# Side-chain replacements in an antibody Fv against flagellar protein FlgN

Target, flagellar protein FlgN: MAELERVLGAMNQINDRMLIAVRMVGEERNRQILTLRHDFATETGNLIGLLPGEKRLAARPQVFTEFQDRLAVIRRMLASHQSKWTIDDINRRRSEYLDSTRAVHGSIAEYLSWARKALRVH

Starting antibody Fv: VH: QVQLVQSGAEVKKPGASVKVSCKASGYTFLNHHIHWVRQAPGQGLEWMGYIFPGSGTTKYAQNFQDRVTMTRDTSISTAYMELSRLRSDDTAVYYCARFAFYSGSSGGKSYWGQGTTVTVSS VL: DIVMSQSPSSLSASVGDRVTITCKSSQSLYLEIFERNALAWYQQKPGKSPKLLIYWASRRGSGVPDRFSGSGSGTDFTLTISSLQPEDFATYYCQQSYDAFTFGQGTKLEIK

This is the structural model for those sequences.
């Protein structure tokens, strides 16, 4: 349980840092975006690996099902966004990228807030 | 796609035990609860319990608490239900099922095995 | 375990009729984290496994016709078939998923 909460907290921090990083310019922005994408993917992998062993969620089938389903939704949204927005595409269409980033990472923030709350409901 | 295939019909004497298998395919076995439901001839559906294959967590209905054991073998994606100290009123069709009670990615579907007829007679 | 009581136990109706089946739980089925009631309705035809009709009290399952609707909250729930069709001859069950997964005793619907 403590590791699951740590991972969700880390994902939330990375999500917040992404929203700051995308407003930067130049090579530092590019480096930050790529680093944060990698870090978020790493923690998402950790989250997925922890879920099957989480007995508190296993004892609450409908909460567990929704936890997984909402995660699948944000994973699809993020994958689509990252596939569309390479560094070159970001440079060419910055305003459109910022709008897309706010929508996707806003949805991720909503999921993470819900997920941390769901872990605390008995 | 998603499929639950159960073991074949059983004829048992009172006092014996029966073990019904449910082999899952088309989805990640570890991530979804398997429920067991029985239906005596001409009677309603009776929930017996569930197992979560990821952790082995179980919950049994009160009426079966002292006679039922649910297990799984994750290496062959198979769940098991064992009912002991059989009586004639345990004669029923036994189903394994994956319930759906969320709005999102699996489309509001439940999945049921074909049923296993267990006949308890002298 | 939560007790689910269905009413009526059986009924006869004609094609085109509006049919209402009720289900009452021994305690509230409201799940605050989802802001929804943990109640489902199933249809079962003879010799077949059950089919999901309604989940979360009011959401239609995949491929379920518009004539099926669910309503209610807390302890009192209703399944409505707005215009009965010949293929709707079946037994209908409510199921709670709040704490365990208990079924009502069933309602047998016969076509006149």
């Amino acid at each position: 349980m403590a590791e699951l909460e740590r991972v969700l907290g880390a994902m939330n921090q990375i999500n917040d840092r992404m929203l700051i990083a995308v407003r930067m310019v130049g090579e530092e922005r590019n480096r930050q975006i790529l680093t944060l994408r990698h870090d978020f993917a790493t923690e998402t992998g950790n989250l997925i690996g922890l879920l099957p062993g989480e007995k508190r969620l296993a004892a609450r089938p409908q909460v567990f099902t929704e936890f997984q389903d909402r995660l699948a939704v944000i994973r699809r949204m993020l994958a689509s966004h990252q596939s569309k927005w390479t560094i070159d595409d970001i440079n060419r269409r910055r305003s459109e990228y910022l709008d897309s980033t706010r929508a996707v990472h806003g949805s991720i923030a909503e999921y993470l807030s819900w997920a941390r709350k769901a872990l605390r409901v008995h | 796609q998603v499929q639950l295939v159960q073991s074949g019909a059983e004829v048992k004497k009172p006092g014996a035990s029966v073990k019904v298998s449910c082999k899952a395919s088309g989805y990640t076995f570890l991530n979804h609860h398997i429920h067991w439901v029985r239906q005596a001839p001409g009677q309603g559906l009776e929930w017996m319990g569930y197992i979560f294959p990821g952790s082995g967590t179980t919950k049994y209905a009160q009426n079966f608490q002292d006679r039922v054991t649910m297990t799984r073998d994750t290496s062959i994606s198979t769940a098991y239900m064992e009912l002991s100290r059989l009586r004639s009123d345990d004669t029923a069709v036994y189903y394994c099922a994956r319930f759906a009670f969320y709005s999102g990615s699996s489309g509001g579907k439940s999945y049921w095995g074909q049923g296993t007829t267990v006949t308890v007679s002298s | 375990d939560i007790v689910m009581s269905q009413s009526p136990s059986s009924l006869s109706a004609s094609v085109g009729d509006r049919v209402t089946i009720t289900c009452k739980s021994s305690q509230s089925l409201y799940l605050e984290i989802f802001e929804r009631n943990a109640l489902a309705w199933y249809q079962q035809k003879p010799g077949k496994s059950p089919k999901l009709l309604i989940y979360w009290a009011s959401r239609r399952g995949s491929g379920v016709p518009d004539r099926f609707s669910g309503s209610g909250s807390g302890t009192d729930f209703t399944l409505t078939i707005s215009s009965l069709q010949p293929e709707d001859f079946a037994t209908y069950y409510c199921q709670q998923s709040y704490d365990a997964f208990t079924f009502g005793q069933g309602t047998k619907l016969e076509i006149k």

The site is a helical surface of FlgN running from Pro52 to Arg70, joined by Trp114, Lys117 and Ala118. The heavy chain covers target Pro52, Ala58, Pro61 and Phe64, while the light chain lies over Gln62, Glu66 and Trp114. Numbering is sequential along each chain. All structures and binding outcomes here are computed predictions, and none has been measured.

Each step modifies the baseline, the best design so far.

## Step 1: heavy-chain p.His33Met

Heavy-chain His33, in CDR-H1, hydrogen-bonds to the backbone of target Ala58 and rests against Ala58, Pro61 and Phe64. With methionine, the predicted effect is negative, and the starting design remains the baseline. No reliable pose emerges, so the loss of the ring and its hydrogen bond is only a plausible cause.

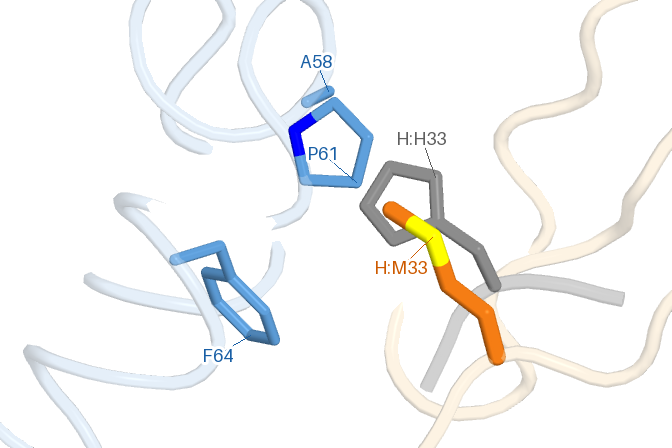
Heavy-chain p.His33Met beside target Ala58, Pro61 and Phe64, with the old side chain gray, the new one orange and target residues blue. Here and below, any dashes link polar atoms that lie close in one sampled model; the text follows the consensus of the predictions, so the two can differ.

## Step 2: heavy-chain p.Gly54Val

Heavy-chain Gly54, in CDR-H2, grazes target Pro52. Valine has a negative predicted effect and is dropped. The complex cannot be modelled confidently, but a branched side chain may crowd the loop or restrict its backbone.

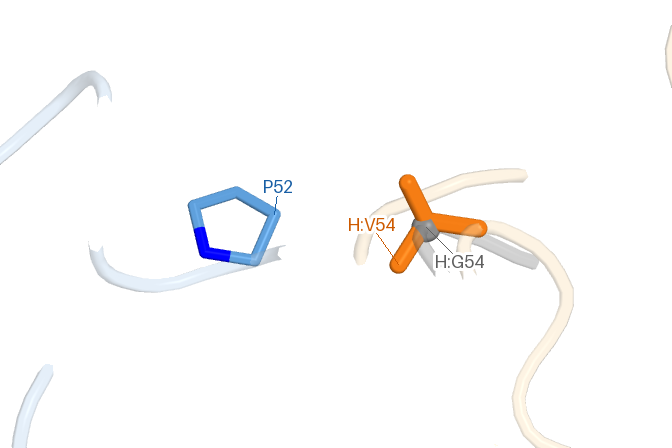
Heavy-chain p.Gly54Val beside target Pro52.

## Step 3: heavy-chain p.Gly104Ile

Heavy-chain Gly104, in CDR-H3, has no consistent contact with FlgN. The predicted effect of isoleucine is positive, and it enters the baseline. It only brushes target Glu66, but its neighbours shift: heavy-chain Tyr102 exchanges packing against target Asp69 for Gln62, and heavy-chain Ser103 hydrogen-bonds to Asp69. The benefit may therefore come from reshaping the loop.

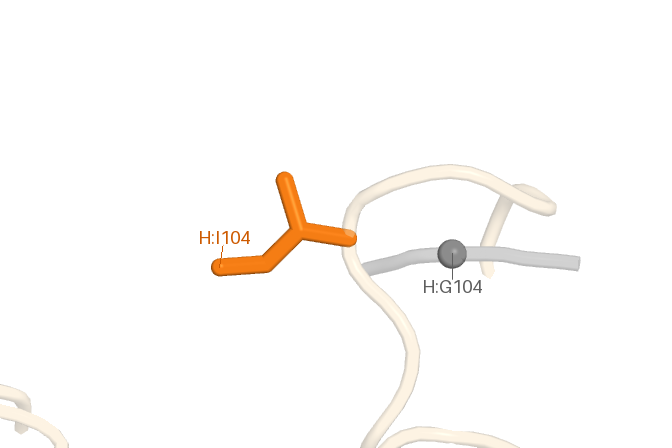
Heavy-chain p.Gly104Ile, with no target residue near enough to draw.

## Step 4: heavy-chain p.His33Phe and p.Tyr102Ser

Heavy-chain His33 bonds to the target Ala58 backbone, while heavy-chain Tyr102 lies against target Pro61, Gln62 and Thr65. Together the replacements have a neutral predicted effect, and neither is kept.

Phenylalanine preserves histidine's packing without its hydrogen bond, and heavy-chain Tyr50 bonds to target Ala58 instead. The new serine takes over the bond to target Asp69 from heavy-chain Ser103. Gains and losses may cancel.

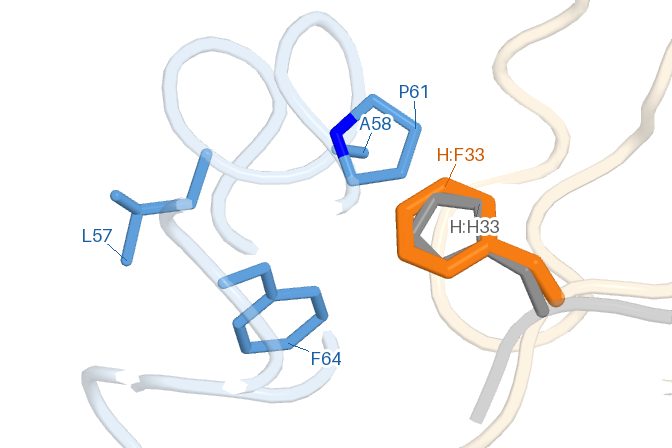
Heavy-chain p.His33Phe among target Leu57, Ala58, Pro61 and Phe64.

## Step 5: heavy-chain p.Ser55Asn

In this baseline, heavy-chain Ser55 of CDR-H2 lightly contacts target Pro52, Lys55 and Ala58. Asparagine is neutral in the prediction, so serine stays. The amide hydrogen-bonds to the target Pro52 backbone and leans on Lys55, showing that added contacts need not improve a design.

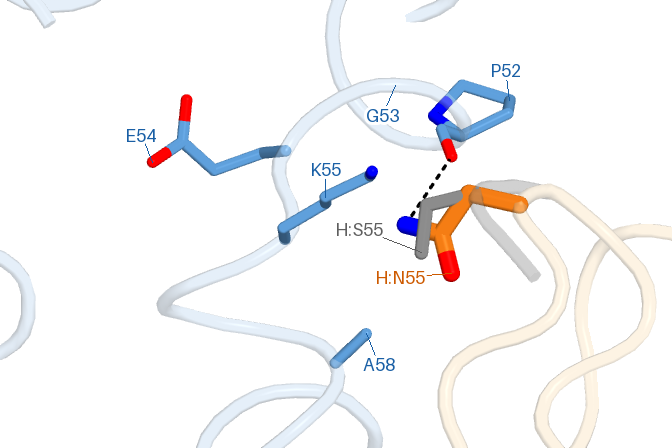
Heavy-chain p.Ser55Asn near target Pro52, Gly53, Lys55 and Ala58.

## Step 6: heavy-chain p.Ile104His and light-chain p.Phe101Ile

Heavy-chain Ile104 skims target Glu66, and light-chain Phe101, in CDR-L3, sits against target Pro61. The predicted effect is negative, leaving the baseline unchanged. Histidine gains packing and a backbone hydrogen bond with Glu66, but the light-chain isoleucine loses Pro61. Aromatic rings stack well on proline, so that loss is a likely cause, although neither replacement is tested alone.

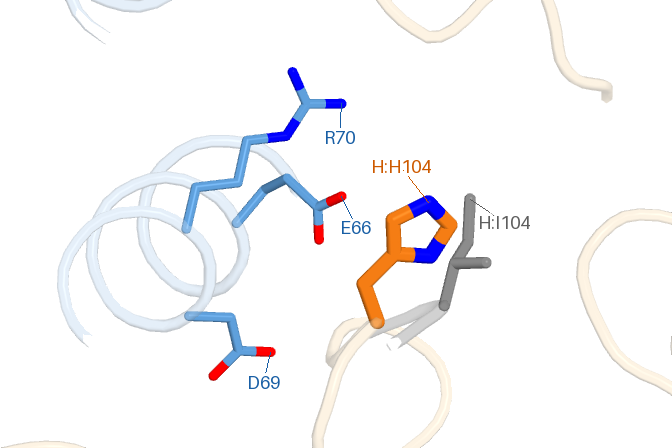
Heavy-chain p.Ile104His near target Glu66, Asp69 and Arg70.

## Step 7: heavy-chain p.Phe52Leu

Heavy-chain Phe52, in CDR-H2, contacts target Pro52, Ala58 and Phe64. Leucine has a large positive predicted effect and joins the baseline.

It keeps Ala58 and Phe64 while releasing Pro52. Elsewhere in the heavy chain, Asn31 gains a hydrogen bond to target Gln68, Ser105 gains one to target Glu66, and Ser55 meets target Gly53. A smaller hydrophobic side chain probably lets the loops settle closer while still covering this nonpolar patch.

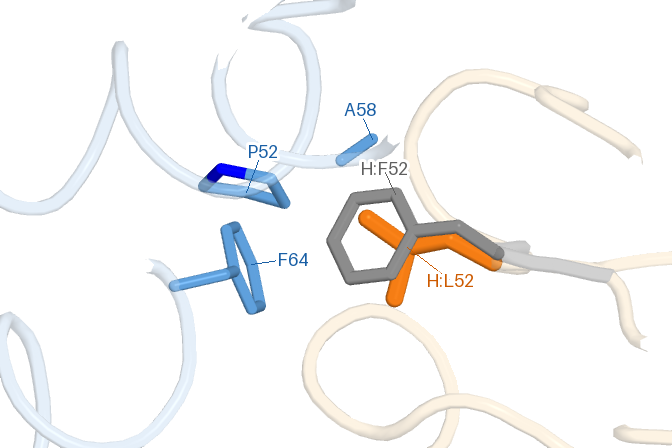
Heavy-chain p.Phe52Leu beside target Pro52, Ala58 and Phe64.

## Step 8: heavy-chain p.His33Leu and p.Leu52Arg

Heavy-chain His33 and Leu52 share contacts with target Ala58 and Phe64. When both change, the predicted effect is strongly negative, and the pair is discarded. There is no dependable pose to inspect. Removing a hydrogen bond and placing a charge on a nonpolar patch could each contribute.

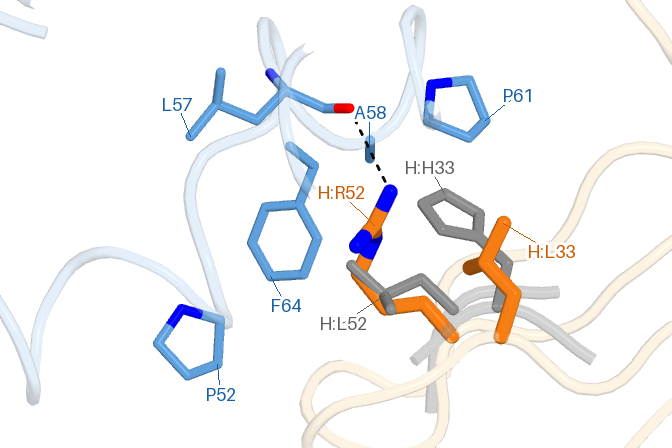
Heavy-chain p.His33Leu and p.Leu52Arg among target Pro52, Ala58, Pro61 and Phe64.

## Step 9: heavy-chain p.Tyr102Arg and light-chain p.Phe34Leu

Heavy-chain Tyr102 covers target Pro61, Gln62 and Thr65, while light-chain Phe34, in CDR-L1, covers target Gln62, Val63 and Glu66. The predicted effect is positive, and both replacements are carried forward.

The arginine finds no stable partner, and the leucine retains Gln62 and Glu66. Target Glu66 loses hydrogen bonds from heavy-chain Ile104 and Ser105 but forms a salt bridge with light-chain Arg36, which also approaches the like-charged target Arg70. Light-chain Ile33 adds a backbone hydrogen bond to target Trp114. These gains may outweigh the losses, though this step cannot apportion the credit.

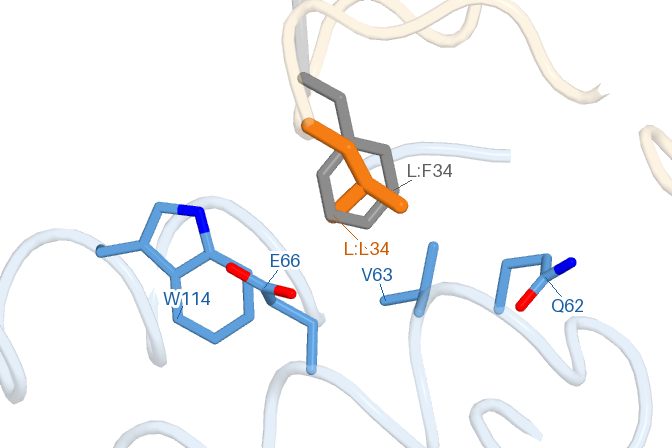
Light-chain p.Phe34Leu among target Gln62, Val63, Glu66 and Trp114.

## Step 10: heavy-chain p.Asn31Thr and p.His33Leu

Heavy-chain Asn31, in CDR-H1, hydrogen-bonds to target Gln68 through backbone and side chain, and heavy-chain His33 engages target Ala58, Pro61 and Phe64. A large negative predicted effect rules out this pair. Threonine keeps only the backbone bond, and leucine reaches only Pro61. Both strongly negative variants so far contain p.His33Leu, which casts suspicion on it without isolating it.

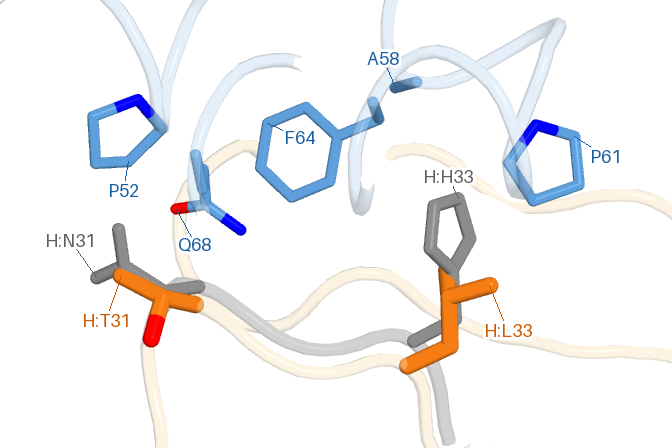
Heavy-chain p.Asn31Thr and p.His33Leu near target Ala58, Pro61, Phe64 and Gln68.

## Step 11: heavy-chain p.Ile104Leu

Heavy-chain Ile104 now lacks any persistent target contact. The predicted effect of leucine is neutral, and isoleucine remains. Leucine makes no lasting contact either, so its different branching probably matters little.

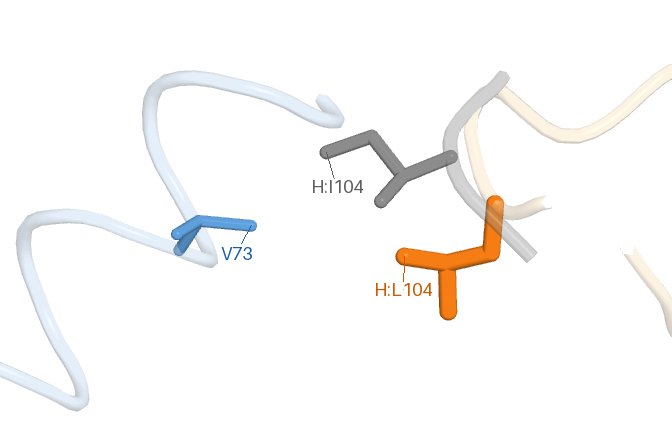
Heavy-chain p.Ile104Leu near target Val73.

## Step 12: light-chain p.Leu34Phe

Light-chain Leu34 rests against target Gln62 and Glu66. Restoring phenylalanine gives a negative predicted effect, so leucine stays. The ring regains target Val63, but the salt bridge from light-chain Arg36 to Glu66 disappears. This isolates a benefit of leucine in the present baseline, perhaps because its smaller size leaves room for the charged pair.

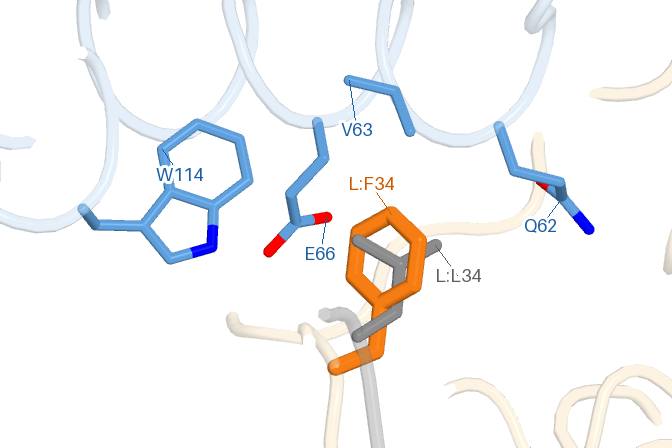
Light-chain p.Leu34Phe among target Gln62, Val63, Glu66 and Trp114.

## Step 13: heavy-chain p.Gly54Ala and p.Ser55Asp

Heavy-chain Gly54 just reaches target Pro52 and Gly53, while heavy-chain Ser55 bonds backbone to backbone with Pro52 and contacts Gly53. The pair's predicted effect is negative, and the baseline stands. Alanine packs against Pro52, but aspartate loses the backbone bond, and heavy-chain Asn31 loses a bond to target Gln68. Either replacement could be displacing the loop.

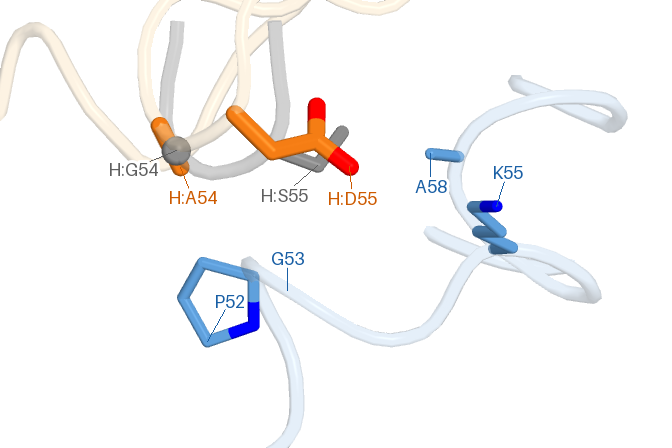
Heavy-chain p.Gly54Ala and p.Ser55Asp near target Pro52, Gly53, Lys55 and Ala58.

## Step 14: heavy-chain p.Leu52Tyr

Heavy-chain Leu52 sits on target Ala58 and Phe64. For tyrosine the predicted effect is negative, and leucine is retained. The ring adds target Pro52, but heavy-chain His33 loses Phe64 and heavy-chain Asn31 loses a bond to target Gln68. As with phenylalanine, aromatic bulk here seems to hinder the neighbours.

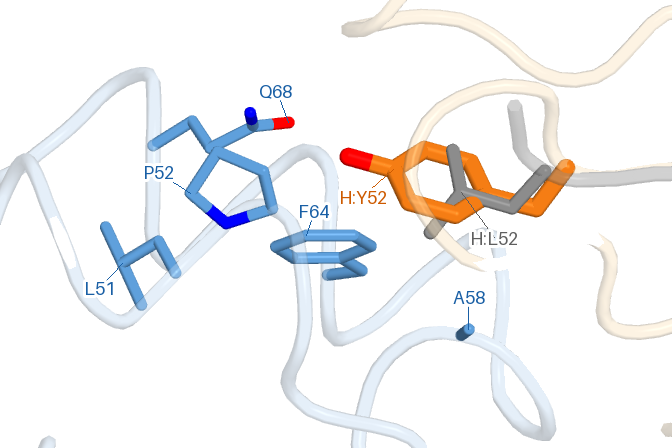
Heavy-chain p.Leu52Tyr among target Pro52, Ala58, Phe64 and Gln68.

## Step 15: heavy-chain p.Ser55Tyr

Heavy-chain Ser55 bonds to the target Pro52 backbone and touches Gly53. Tyrosine produces a negative predicted effect and is set aside. Contact with Gly53 survives, but the backbone bond goes, as does a bond from heavy-chain Asn31 to target Gln68. The large ring may push the loop away.

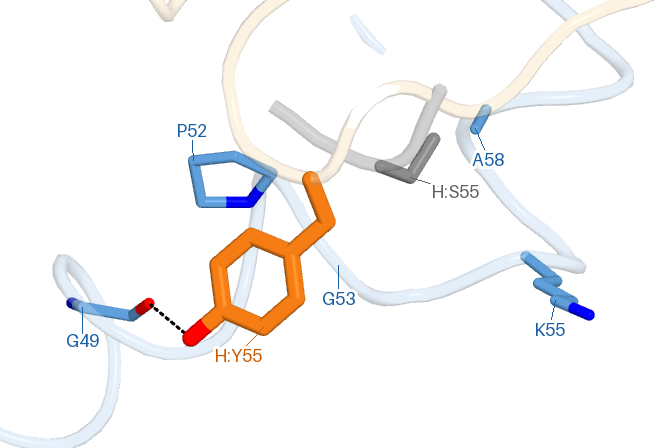
Heavy-chain p.Ser55Tyr near target Pro52, Gly53, Lys55 and Ala58.

## Step 16: heavy-chain p.Ile104Met

Methionine replaces heavy-chain Ile104, which has no regular partner on FlgN. The predicted effect is neutral, and the baseline holds. Methionine only grazes target Val73, consistent with a peripheral position that tolerates similar hydrophobic residues.

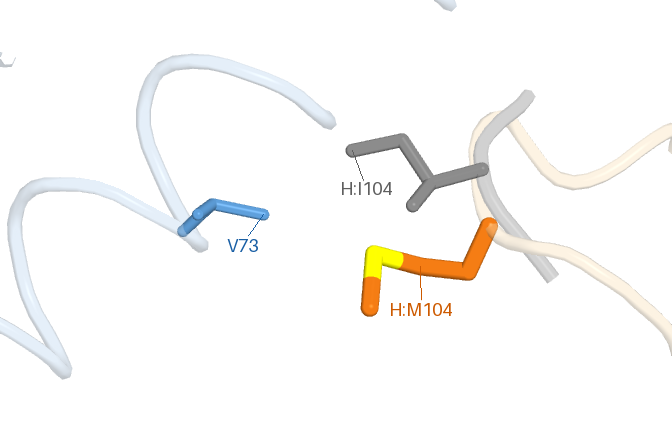
Heavy-chain p.Ile104Met near target Val73.

## Step 17: heavy-chain p.Ser55Gly

This replacement removes the side chain of heavy-chain Ser55, the residue contacting target Pro52 and Gly53. Its predicted effect is neutral, so serine is kept. Glycine preserves the backbone bond to Pro52, suggesting that the hydroxyl is dispensable. Heavy-chain Asn31 again loses a bond to target Gln68, so that loss alone is unlikely to explain steps 13 to 15.

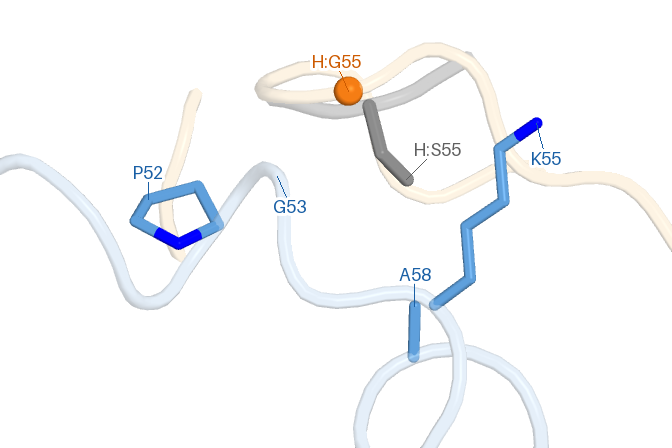
Heavy-chain p.Ser55Gly near target Pro52, Gly53, Lys55 and Ala58.

## The final design

The best design carries heavy-chain p.Phe52Leu, p.Tyr102Arg and p.Gly104Ile with light-chain p.Phe34Leu. Relative to the start, their predicted effect is large and positive, and the interface is modelled with confidence.

Final sequence: VH: QVQLVQSGAEVKKPGASVKVSCKASGYTFLNHHIHWVRQAPGQGLEWMGYILPGSGTTKYAQNFQDRVTMTRDTSISTAYMELSRLRSDDTAVYYCARFAFRSISSGGKSYWGQGTTVTVSS VL: DIVMSQSPSSLSASVGDRVTITCKSSQSLYLEILERNALAWYQQKPGKSPKLLIYWASRRGSGVPDRFSGSGSGTDFTLTISSLQPEDFATYYCQQSYDAFTFGQGTKLEIK

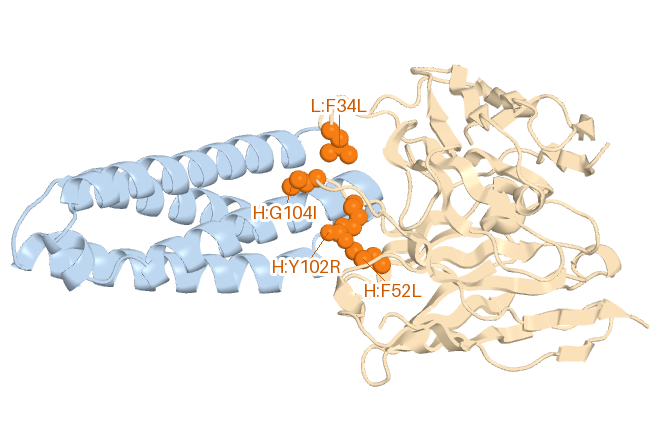
The final complex, with FlgN pale blue, the antibody pale orange and side chains that differ from the start as orange spheres.

## What FlgN wants from a binder

At the nonpolar patch of target Ala58, Pro61 and Phe64, the predictions favor heavy-chain His33, which both packs and hydrogen-bonds, beside a compact hydrophobic heavy-chain Leu52. The rings of heavy-chain Tyr50 and light-chain Phe101 cover target Pro61, while heavy-chain Asn31 bonds to target Gln68.

Near target Pro52, they favor heavy-chain Gly54 followed by a small uncharged residue that bonds to the target backbone. Near target Glu66, they favor light-chain Leu34, with light-chain Arg36 supplying the opposite charge and light-chain Ile33 against target Trp114. Heavy-chain position 104 accepts isoleucine, leucine or methionine, and the separate contribution of heavy-chain Arg102 is unknown.

The predictions argue against aromatic bulk at heavy-chain positions 52 and 55 or light-chain position 34, valine at heavy-chain position 54, and methionine or probably leucine at heavy-chain position 33. On this surface they tend to favor side chains that fill their space while leaving neighbouring polar contacts intact.